# Editing an antibody Fv against a PqqD family protein

The target is a PqqD family protein from Eubacteriales: MKTKKGFLLRHLGDEAMVVAIGEASKSFNGMIRLNETGAFYWKELEQGATPEELVAKTLERYEGVDAETARRDVQAFLESIEVALESDGADH

The starting Fv, numbered sequentially along each chain: VH: QVQLVQSGAEVKKPGSSVKVSCKASGGTFRRYVYSWVRQAPGQGLEYLGYILLKDGDTNYNEKFKGRVTITADKSTSTAYMELSSLRSEDTAVYYCARGLLPSKNVVVIYDVWGQGTMVTVSS VL: DVVMTQSPLSLPVTLGQPASISCRSSQSLLDSDGDTDLNWFQQRPGQSPRRLIYKDIFRESGVPDRFSGSGSGTDFTLKISRVEAEDVGVYYCMQELGAPYTFGQGTKLEIK

Computed backbone of the complex, before any changes:
Amino acid sequence: MKTKKGFLLRHLGDEAMVVAIGEASKSFNGMIRLNETGAFYWKELEQGATPEELVAKTLERYEGVDAETARRDVQAFLESIEVALESDGADH
Amino acid sequence: QVQLVQSGAEVKKPGSSVKVSCKASGGTFRRYVYSWVRQAPGQGLEYLGYILLKDGDTNYNEKFKGRVTITADKSTSTAYMELSSLRSEDTAVYYCARGLLPSKNVVVIYDVWGQGTMVTVSS
Amino acid sequence: DVVMTQSPLSLPVTLGQPASISCRSSQSLLDSDGDTDLNWFQQRPGQSPRRLIYKDIFRESGVPDRFSGSGSGTDFTLKISRVEAEDVGVYYCMQELGAPYTFGQGTKLEIK
């Protein structure tokens, strides 16, 4: 999974915001506000990542998070930003 | 293109209530989250709550201690926010915003904003 | 299976007057996307059904604005604000929440 071209991450102090420009603004006209963990997931998705890779990186990065919680958090995050994700012909 | 049109400015006395409407036009109403935020003069944005139209679930900022109620009418594509027991510090511009489904790591998502409703609370 | 129950089953109406048709589902039709998976169809005499309303409240392209859908959860209504002679036929609600998709019994609208 990978973020669409034209969705740009910007940091405003401790918060991150994603805005759509150019062609991307035709499908989304607003801002996505992300906490630190959301910004971390976004940066991984900019390079391309699977849900499983995001879960693995969550468990590595944060103490005290179990695998079931990490999967739920990653899945909820990906659903929340679906508008900003490229369609992958192999995604199921 | 979707637009959010809010009801007009209101002047209220302390202890009373205000109900602000937010009508969506030009799109699907029920697939989204409708959030209410306010901005007091010279201040940043303050979250009041949201309603998830998918299942009707609401979420409220605890700061308001049950003074806020958010509802929606799917048949008119209109969201409502009611704030009761008004105080002078509730003087603000109140915005509705349409956004994507929130999650733990997506704090607030807004793609369309209403024009704002000035609510003035004065003796 | 989701059971759809319509009332009335026969609806004689005076030309130019409003008409209202009720539909009740045995369970909520609210889906995981926040849509209400309720359709209204019109079947004119001798014709195949045509969809009037989808997702509870949205009119299909070319459907007059005198038709409107409303309701939520399990209780739904199709309204015709001013009945015209061309509105004669049988009206069906249909749930699209899950297979098998199911219809109400139909409501026959007639001009008195």

All structures and binding effects here come from computation rather than measurement.

## Round 1: heavy N to P at position 105

True or false: this variant and the template (the best design so far) bind about equally?

Result: False; it is predicted to bind worse. Neither design is placed reliably on the target, so contacts cannot say why.

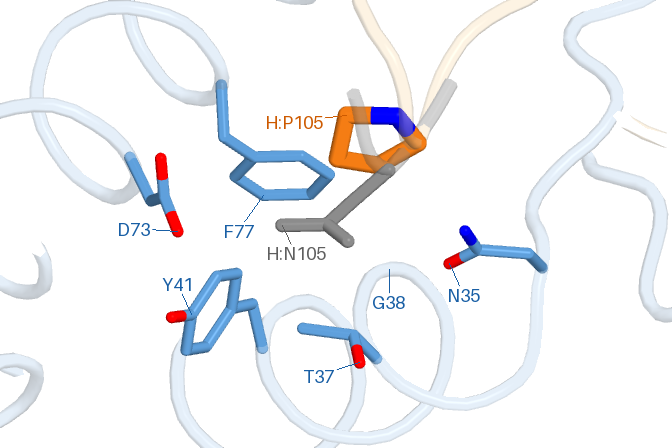
Heavy N (gray) to P (orange) at position 105, with target residues including N35 and T37 in blue. Only one of the repeated predictions is pictured each time, with dashes for its possible hydrogen bonds; the text goes by what most predictions agree on, which may be fewer bonds.

## Round 2: heavy Y to E at position 110

Is glutamate worth trying at this CDR-H3 position?

Result: Probably, yes. A gain in binding is predicted, and this becomes the template. The binder now has a well-defined placement, with heavy E110 against target F28. That contact alone does not explain why an acid beats an aromatic ring.

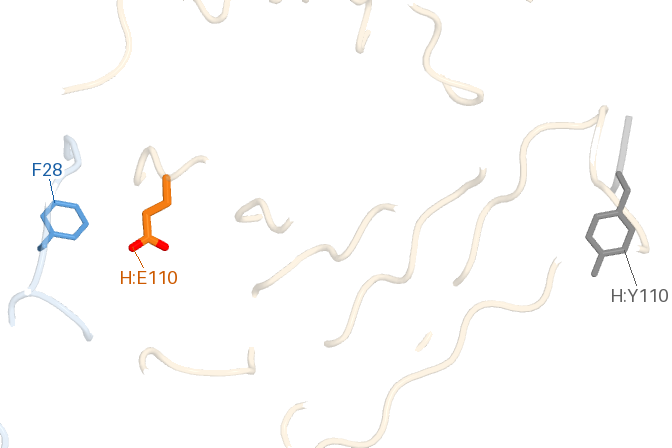
Heavy Y to E at position 110 with target F28, the old binder overlaid on the new pose.

## Round 3: light F to N at position 58

How should this CDR-L2 variant rank against the template?

Result: Level in predicted binding, so the template stays. Light F58 has no consistent partner, and asparagine only grazes target R33, so little seems at stake. Heavy R30 also meets target E82, without a net benefit.

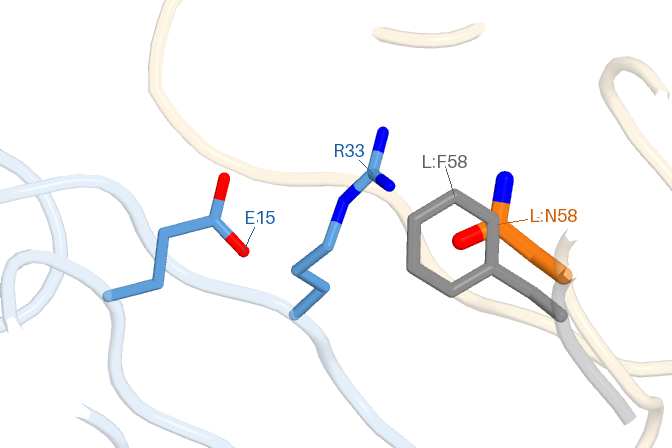
Light F to N at position 58, with target E15 and R33.

## Round 4: heavy V to D at position 106

How would aspartate here in CDR-H3 change the interaction?

Result: It is expected to weaken it greatly, so valine stays. Heavy V106 rests against target L34 and F77; with aspartate, the binder's placement becomes uncertain. Burying a charge among those hydrophobic side chains probably costs too much.

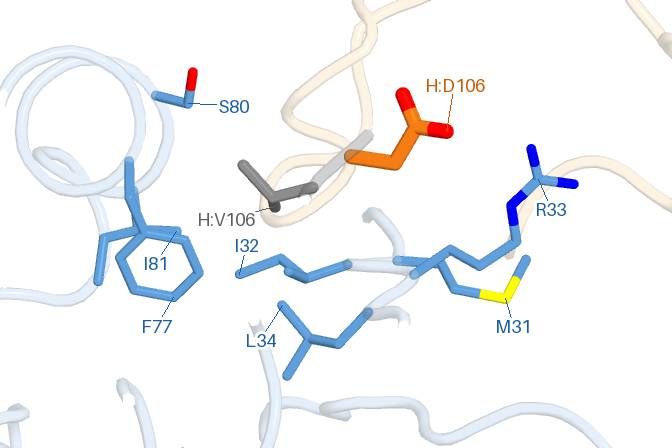
Heavy V to D at position 106, overlaid on the earlier pose, with target L34 and F77.

## Round 5: heavy R to A at position 31

After this CDR-H1 edit, how does the binder compare with the template?

Result: It is predicted to bind better and becomes the template. Arginine lies against target E79 and hydrogen-bonds to target S80, whereas alanine merely brushes E79. Losing contacts does not explain a gain, though holding a long, flexible side chain in place may cost more than it returns.

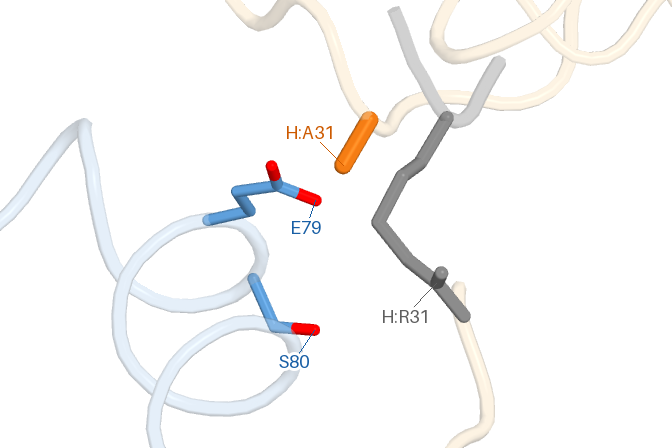
Heavy R to A at position 31, with target E79 and S80.

## Round 6: heavy K to Y at position 104

Is binding lower or higher after this CDR-H3 edit?

Result: Much lower in the prediction, so lysine stays. Heavy K104 sits against target D73, forms a salt bridge with it, and hydrogen-bonds through its backbone to target N35. Tyrosine keeps only a faint touch on N35. A neutral ring cannot replace the charge pair, which likely explains the drop.

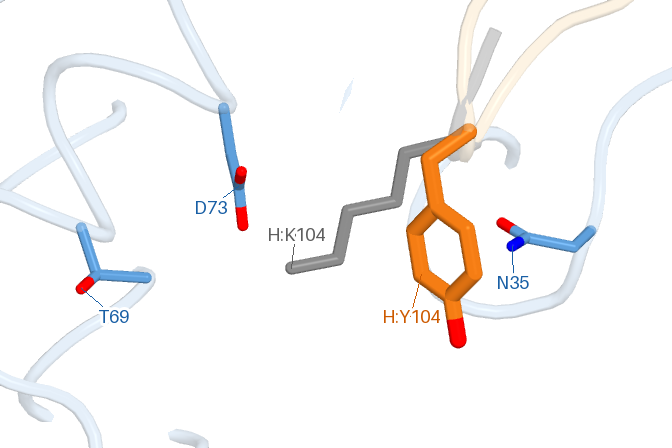
Heavy K to Y at position 104, with target N35, T69 and D73.

## Round 7: heavy N to G at position 105

True or false: this CDR-H3 variant binds about as well as the template?

Result: False; predicted binding is far worse, and the edit is dropped. Glycine preserves the backbone pairing with target N35 but loses asparagine's additional hydrogen bond to it and the packing against target N35 and T37. It may also loosen the loop: among other shifts, heavy K104 loses its own bond to target N35.

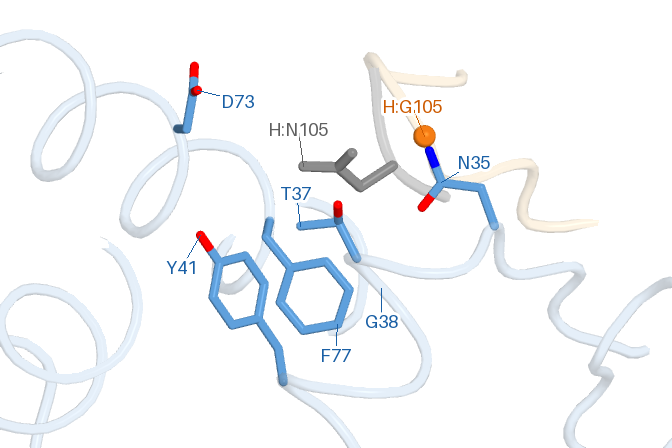
Heavy N to G at position 105, with target N35, T37 and nearby residues.

## Round 8: heavy E to M at position 110

Is swapping this glutamate for methionine worthwhile?

Result: Probably not; binding is predicted to fall sharply, so glutamate stays. Heavy E110 leans on target F28, which might seem a good partner for methionine, yet the variant has no dependable placement. Hydrophobicity alone appears insufficient here.

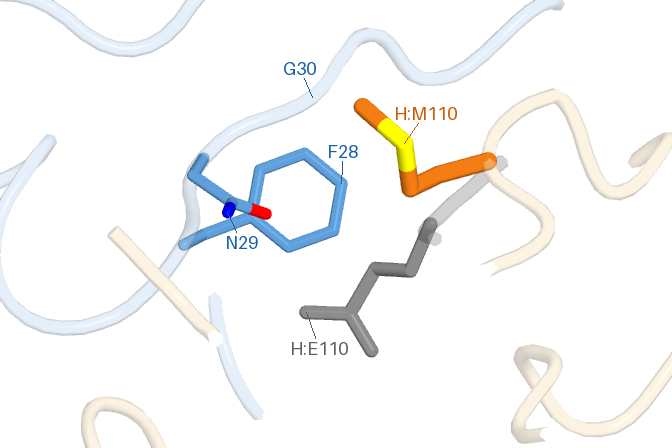
Heavy E to M at position 110, with target F28, N29 and G30.

## Round 9: heavy V to Y at position 108

Where does this CDR-H3 variant rank against the template?

Result: Below it in predicted binding, so valine stays. Valine fits against target F28, while tyrosine only skims target M31 and I32. Heavy R30 also moves its salt bridge from target E82 to E79. The ring may be too large for this spot, nudging the binder aside.

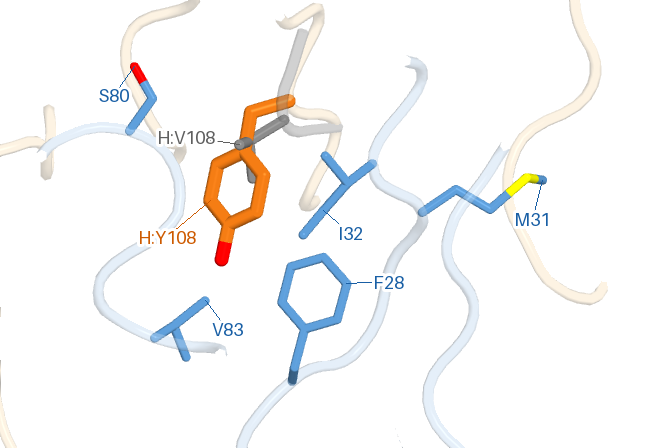
Heavy V to Y at position 108, with target F28, M31 and I32.

## Round 10: heavy V to D at position 107

What would this CDR-H3 edit do to the interaction?

Result: It is predicted to weaken it, and the template stays. Both residues pair backbone to backbone with target R33, and aspartate adds a salt bridge to it. However, light K55 now lies close to that arginine, and repulsion between the positive charges may outweigh the new attraction.

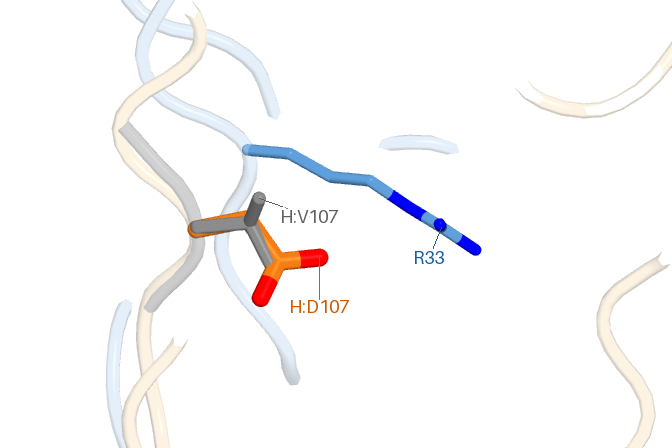
Heavy V to D at position 107, with target R33.

## Round 11: heavy L to Y at position 100

Following this CDR-H3 edit, how does binding compare with the template's?

Result: It is computed to be better, and the edit is kept. Leucine makes no lasting contact, but tyrosine reaches target F28, plausibly adding favorable packing between aromatic rings. Heavy F29 also settles against target E82 and heavy E110 against target G30, while heavy R30 trades its salt bridge with target E82 for one with E79.

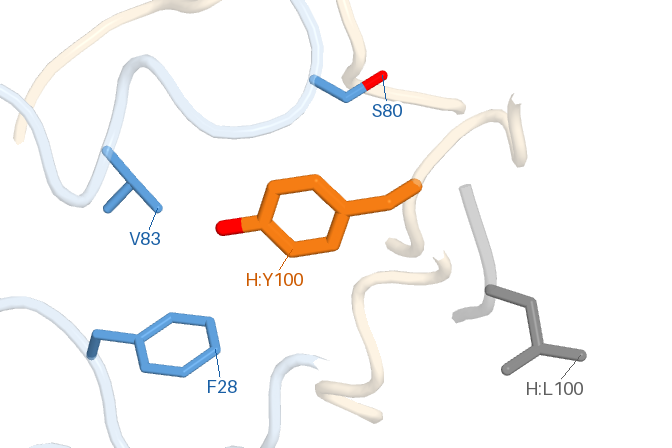
Heavy L to Y at position 100 with target F28, S80 and V83, the old binder overlaid on the new pose.

## Round 12: heavy E to P at position 110

True or false: proline here leaves binding about the same?

Result: False; a large loss is predicted, so glutamate stays. In this template, heavy E110 contacts target F28 and G30 and hydrogen-bonds to the backbone of target N29. Proline hardly reaches N29 and G30. Its side chain cannot form that bond, and its rigid ring may distort the loop.

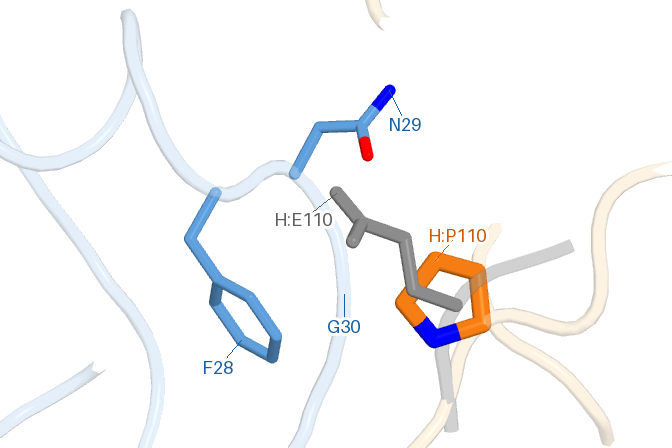
Heavy E to P at position 110, with target F28, N29 and G30.

## Round 13: heavy E to M at position 110

Is methionine worth a try with heavy Y100 in place?

Result: Probably not; predicted binding drops steeply, and the template stays. Methionine only brushes target F28 and N29, and contacts elsewhere go too, including light S61 with target G30. Since tyrosine, proline and methionine all trail glutamate, a carboxylate able to accept a hydrogen bond from the target backbone seems important.

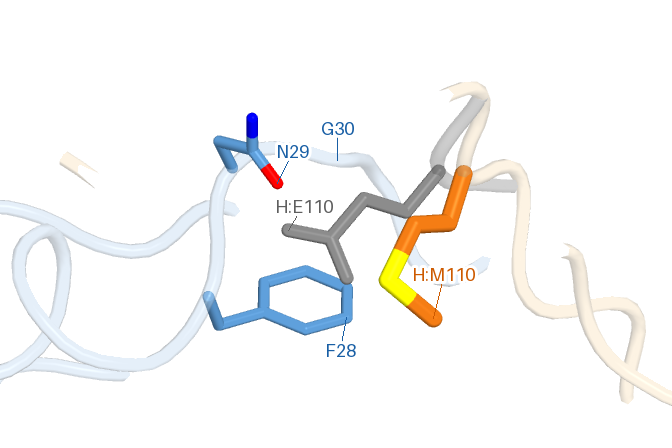
Heavy E to M at position 110, with target F28, N29 and G30.

## Round 14: heavy V to S at position 108

How should the serine variant rank against the template?

Result: Far below it in predicted binding, so valine stays. Serine gains a backbone hydrogen bond with target R33 but gives up valine's packing against target F28 and I32. Heavy I109 loses its backbone pairing with target M31, and heavy E110 its hold on target F28 and N29. Together with round 9, this suggests a need for a compact hydrophobic side chain.

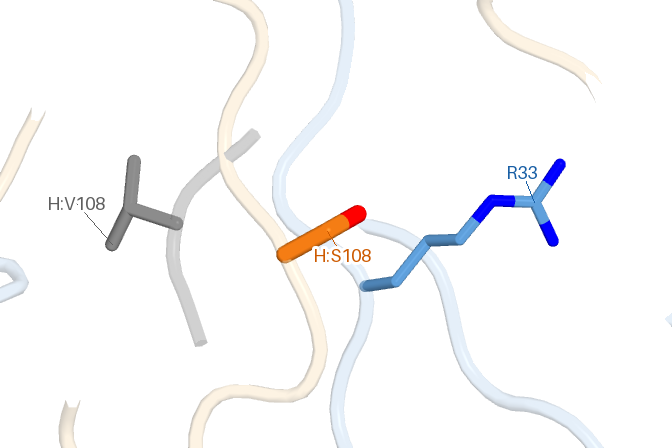
Heavy V to S at position 108 with target R33, the old binder overlaid on the new pose.

## Round 15: heavy V to I at position 106

How would one extra carbon here change the interaction?

Result: It is expected to weaken it, so valine stays. Isoleucine keeps target L34 and F77 and also reaches I32 and S80. But heavy S103 loses its hydrogen bond to target S80, and light F58 its contact with target R33. The added bulk may crowd a site that valine already fills.

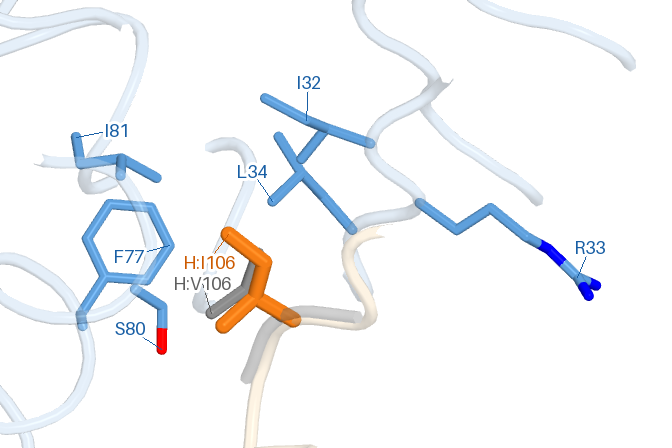
Heavy V to I at position 106, with target I32, L34, F77 and S80.

## Round 16: light F to Y at position 58

Is binding lower or higher with tyrosine here?

Result: Neither; the prediction is essentially unchanged, and the template stays. Light F58 by now rests against target R33, and tyrosine does the same. Neither the added hydroxyl nor a new hydrogen bond from heavy Q1 to target N29 brings an evident benefit.

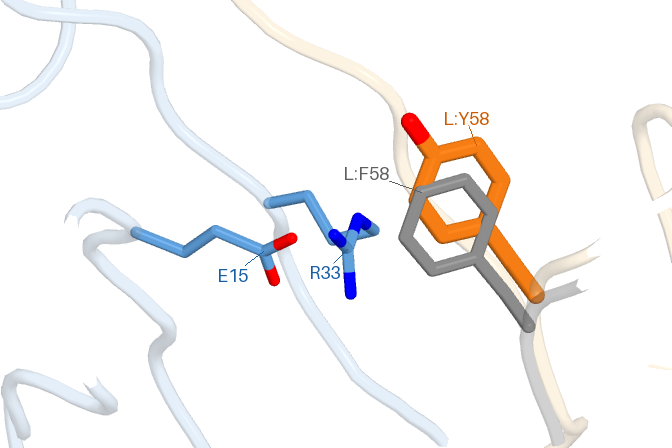
Light F to Y at position 58, with target E15 and R33.

## Round 17: heavy V to D at position 107

After this edit, how does the binder compare with the current template?

Result: It is predicted to bind better, and the edit is kept. Aspartate preserves valine's backbone pairing with target R33, but neither the salt bridge nor the close approach of light K55 from round 10 appears. The two templates differ only at heavy position 100, so the effect seems to depend on that background. The contacts do not explain the gain itself.

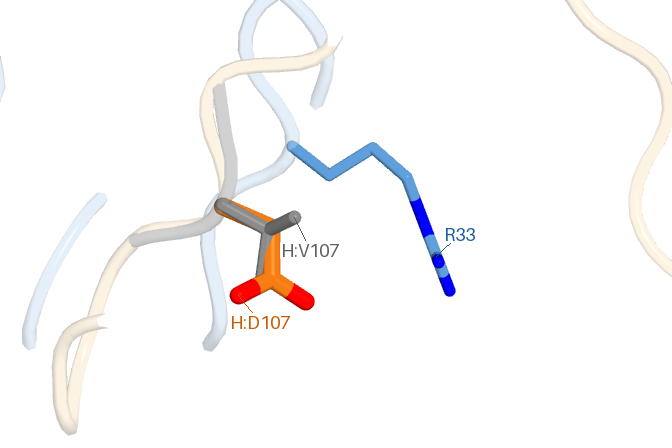
Heavy V to D at position 107, with target R33.

## The resulting design

The best design comes from round 17 and is predicted to bind far better than the start, with a confidently modelled interface. Its edits are all in the heavy chain: R to A at position 31, L to Y at position 100, V to D at position 107 and Y to E at position 110.

Its sequence: VH: QVQLVQSGAEVKKPGSSVKVSCKASGGTFRAYVYSWVRQAPGQGLEYLGYILLKDGDTNYNEKFKGRVTITADKSTSTAYMELSSLRSEDTAVYYCARGYLPSKNVDVIEDVWGQGTMVTVSS VL: DVVMTQSPLSLPVTLGQPASISCRSSQSLLDSDGDTDLNWFQQRPGQSPRRLIYKDIFRESGVPDRFSGSGSGTDFTLKISRVEAEDVGVYYCMQELGAPYTFGQGTKLEIK

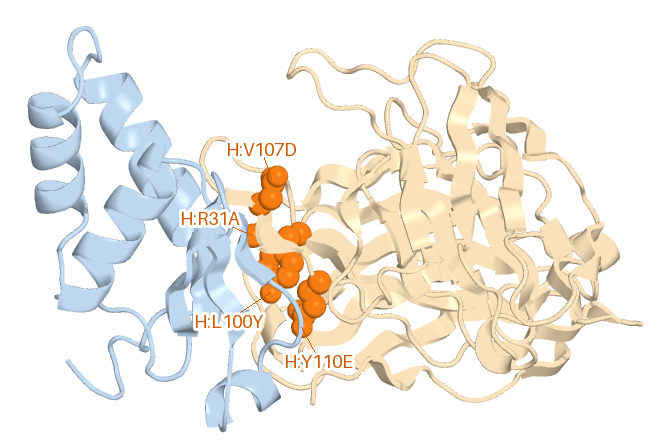
The whole complex, with the target pale blue, the binder pale orange and the side chains that differ from the start as orange spheres.

## What this target wants from a binder

The predictions favor a CDR-H3 that runs along the target like an extra strand, with the backbones of heavy N105, D107 and I109 bonding to target N35, R33 and M31, respectively.

Along that stretch, they favor compact hydrophobic side chains: heavy V106 against target L34 and F77, and heavy V108 against target F28 and I32. An aromatic ring at heavy position 100 also reaches target F28. Polar residues hold the ends, with positive heavy K104 at target D73, the amide of heavy N105 at target N35, and acidic heavy E110 at the backbone of target N29.

They disfavor larger or polar replacements for the two valines, and removing the polar anchors' charged or amide groups. Alanine is preferred to arginine at heavy position 31, while light position 58 tolerates both edits tried. Aspartate at heavy position 107 is favored only with heavy Y100 present, so an edit that loses on one template can deserve another try on the next.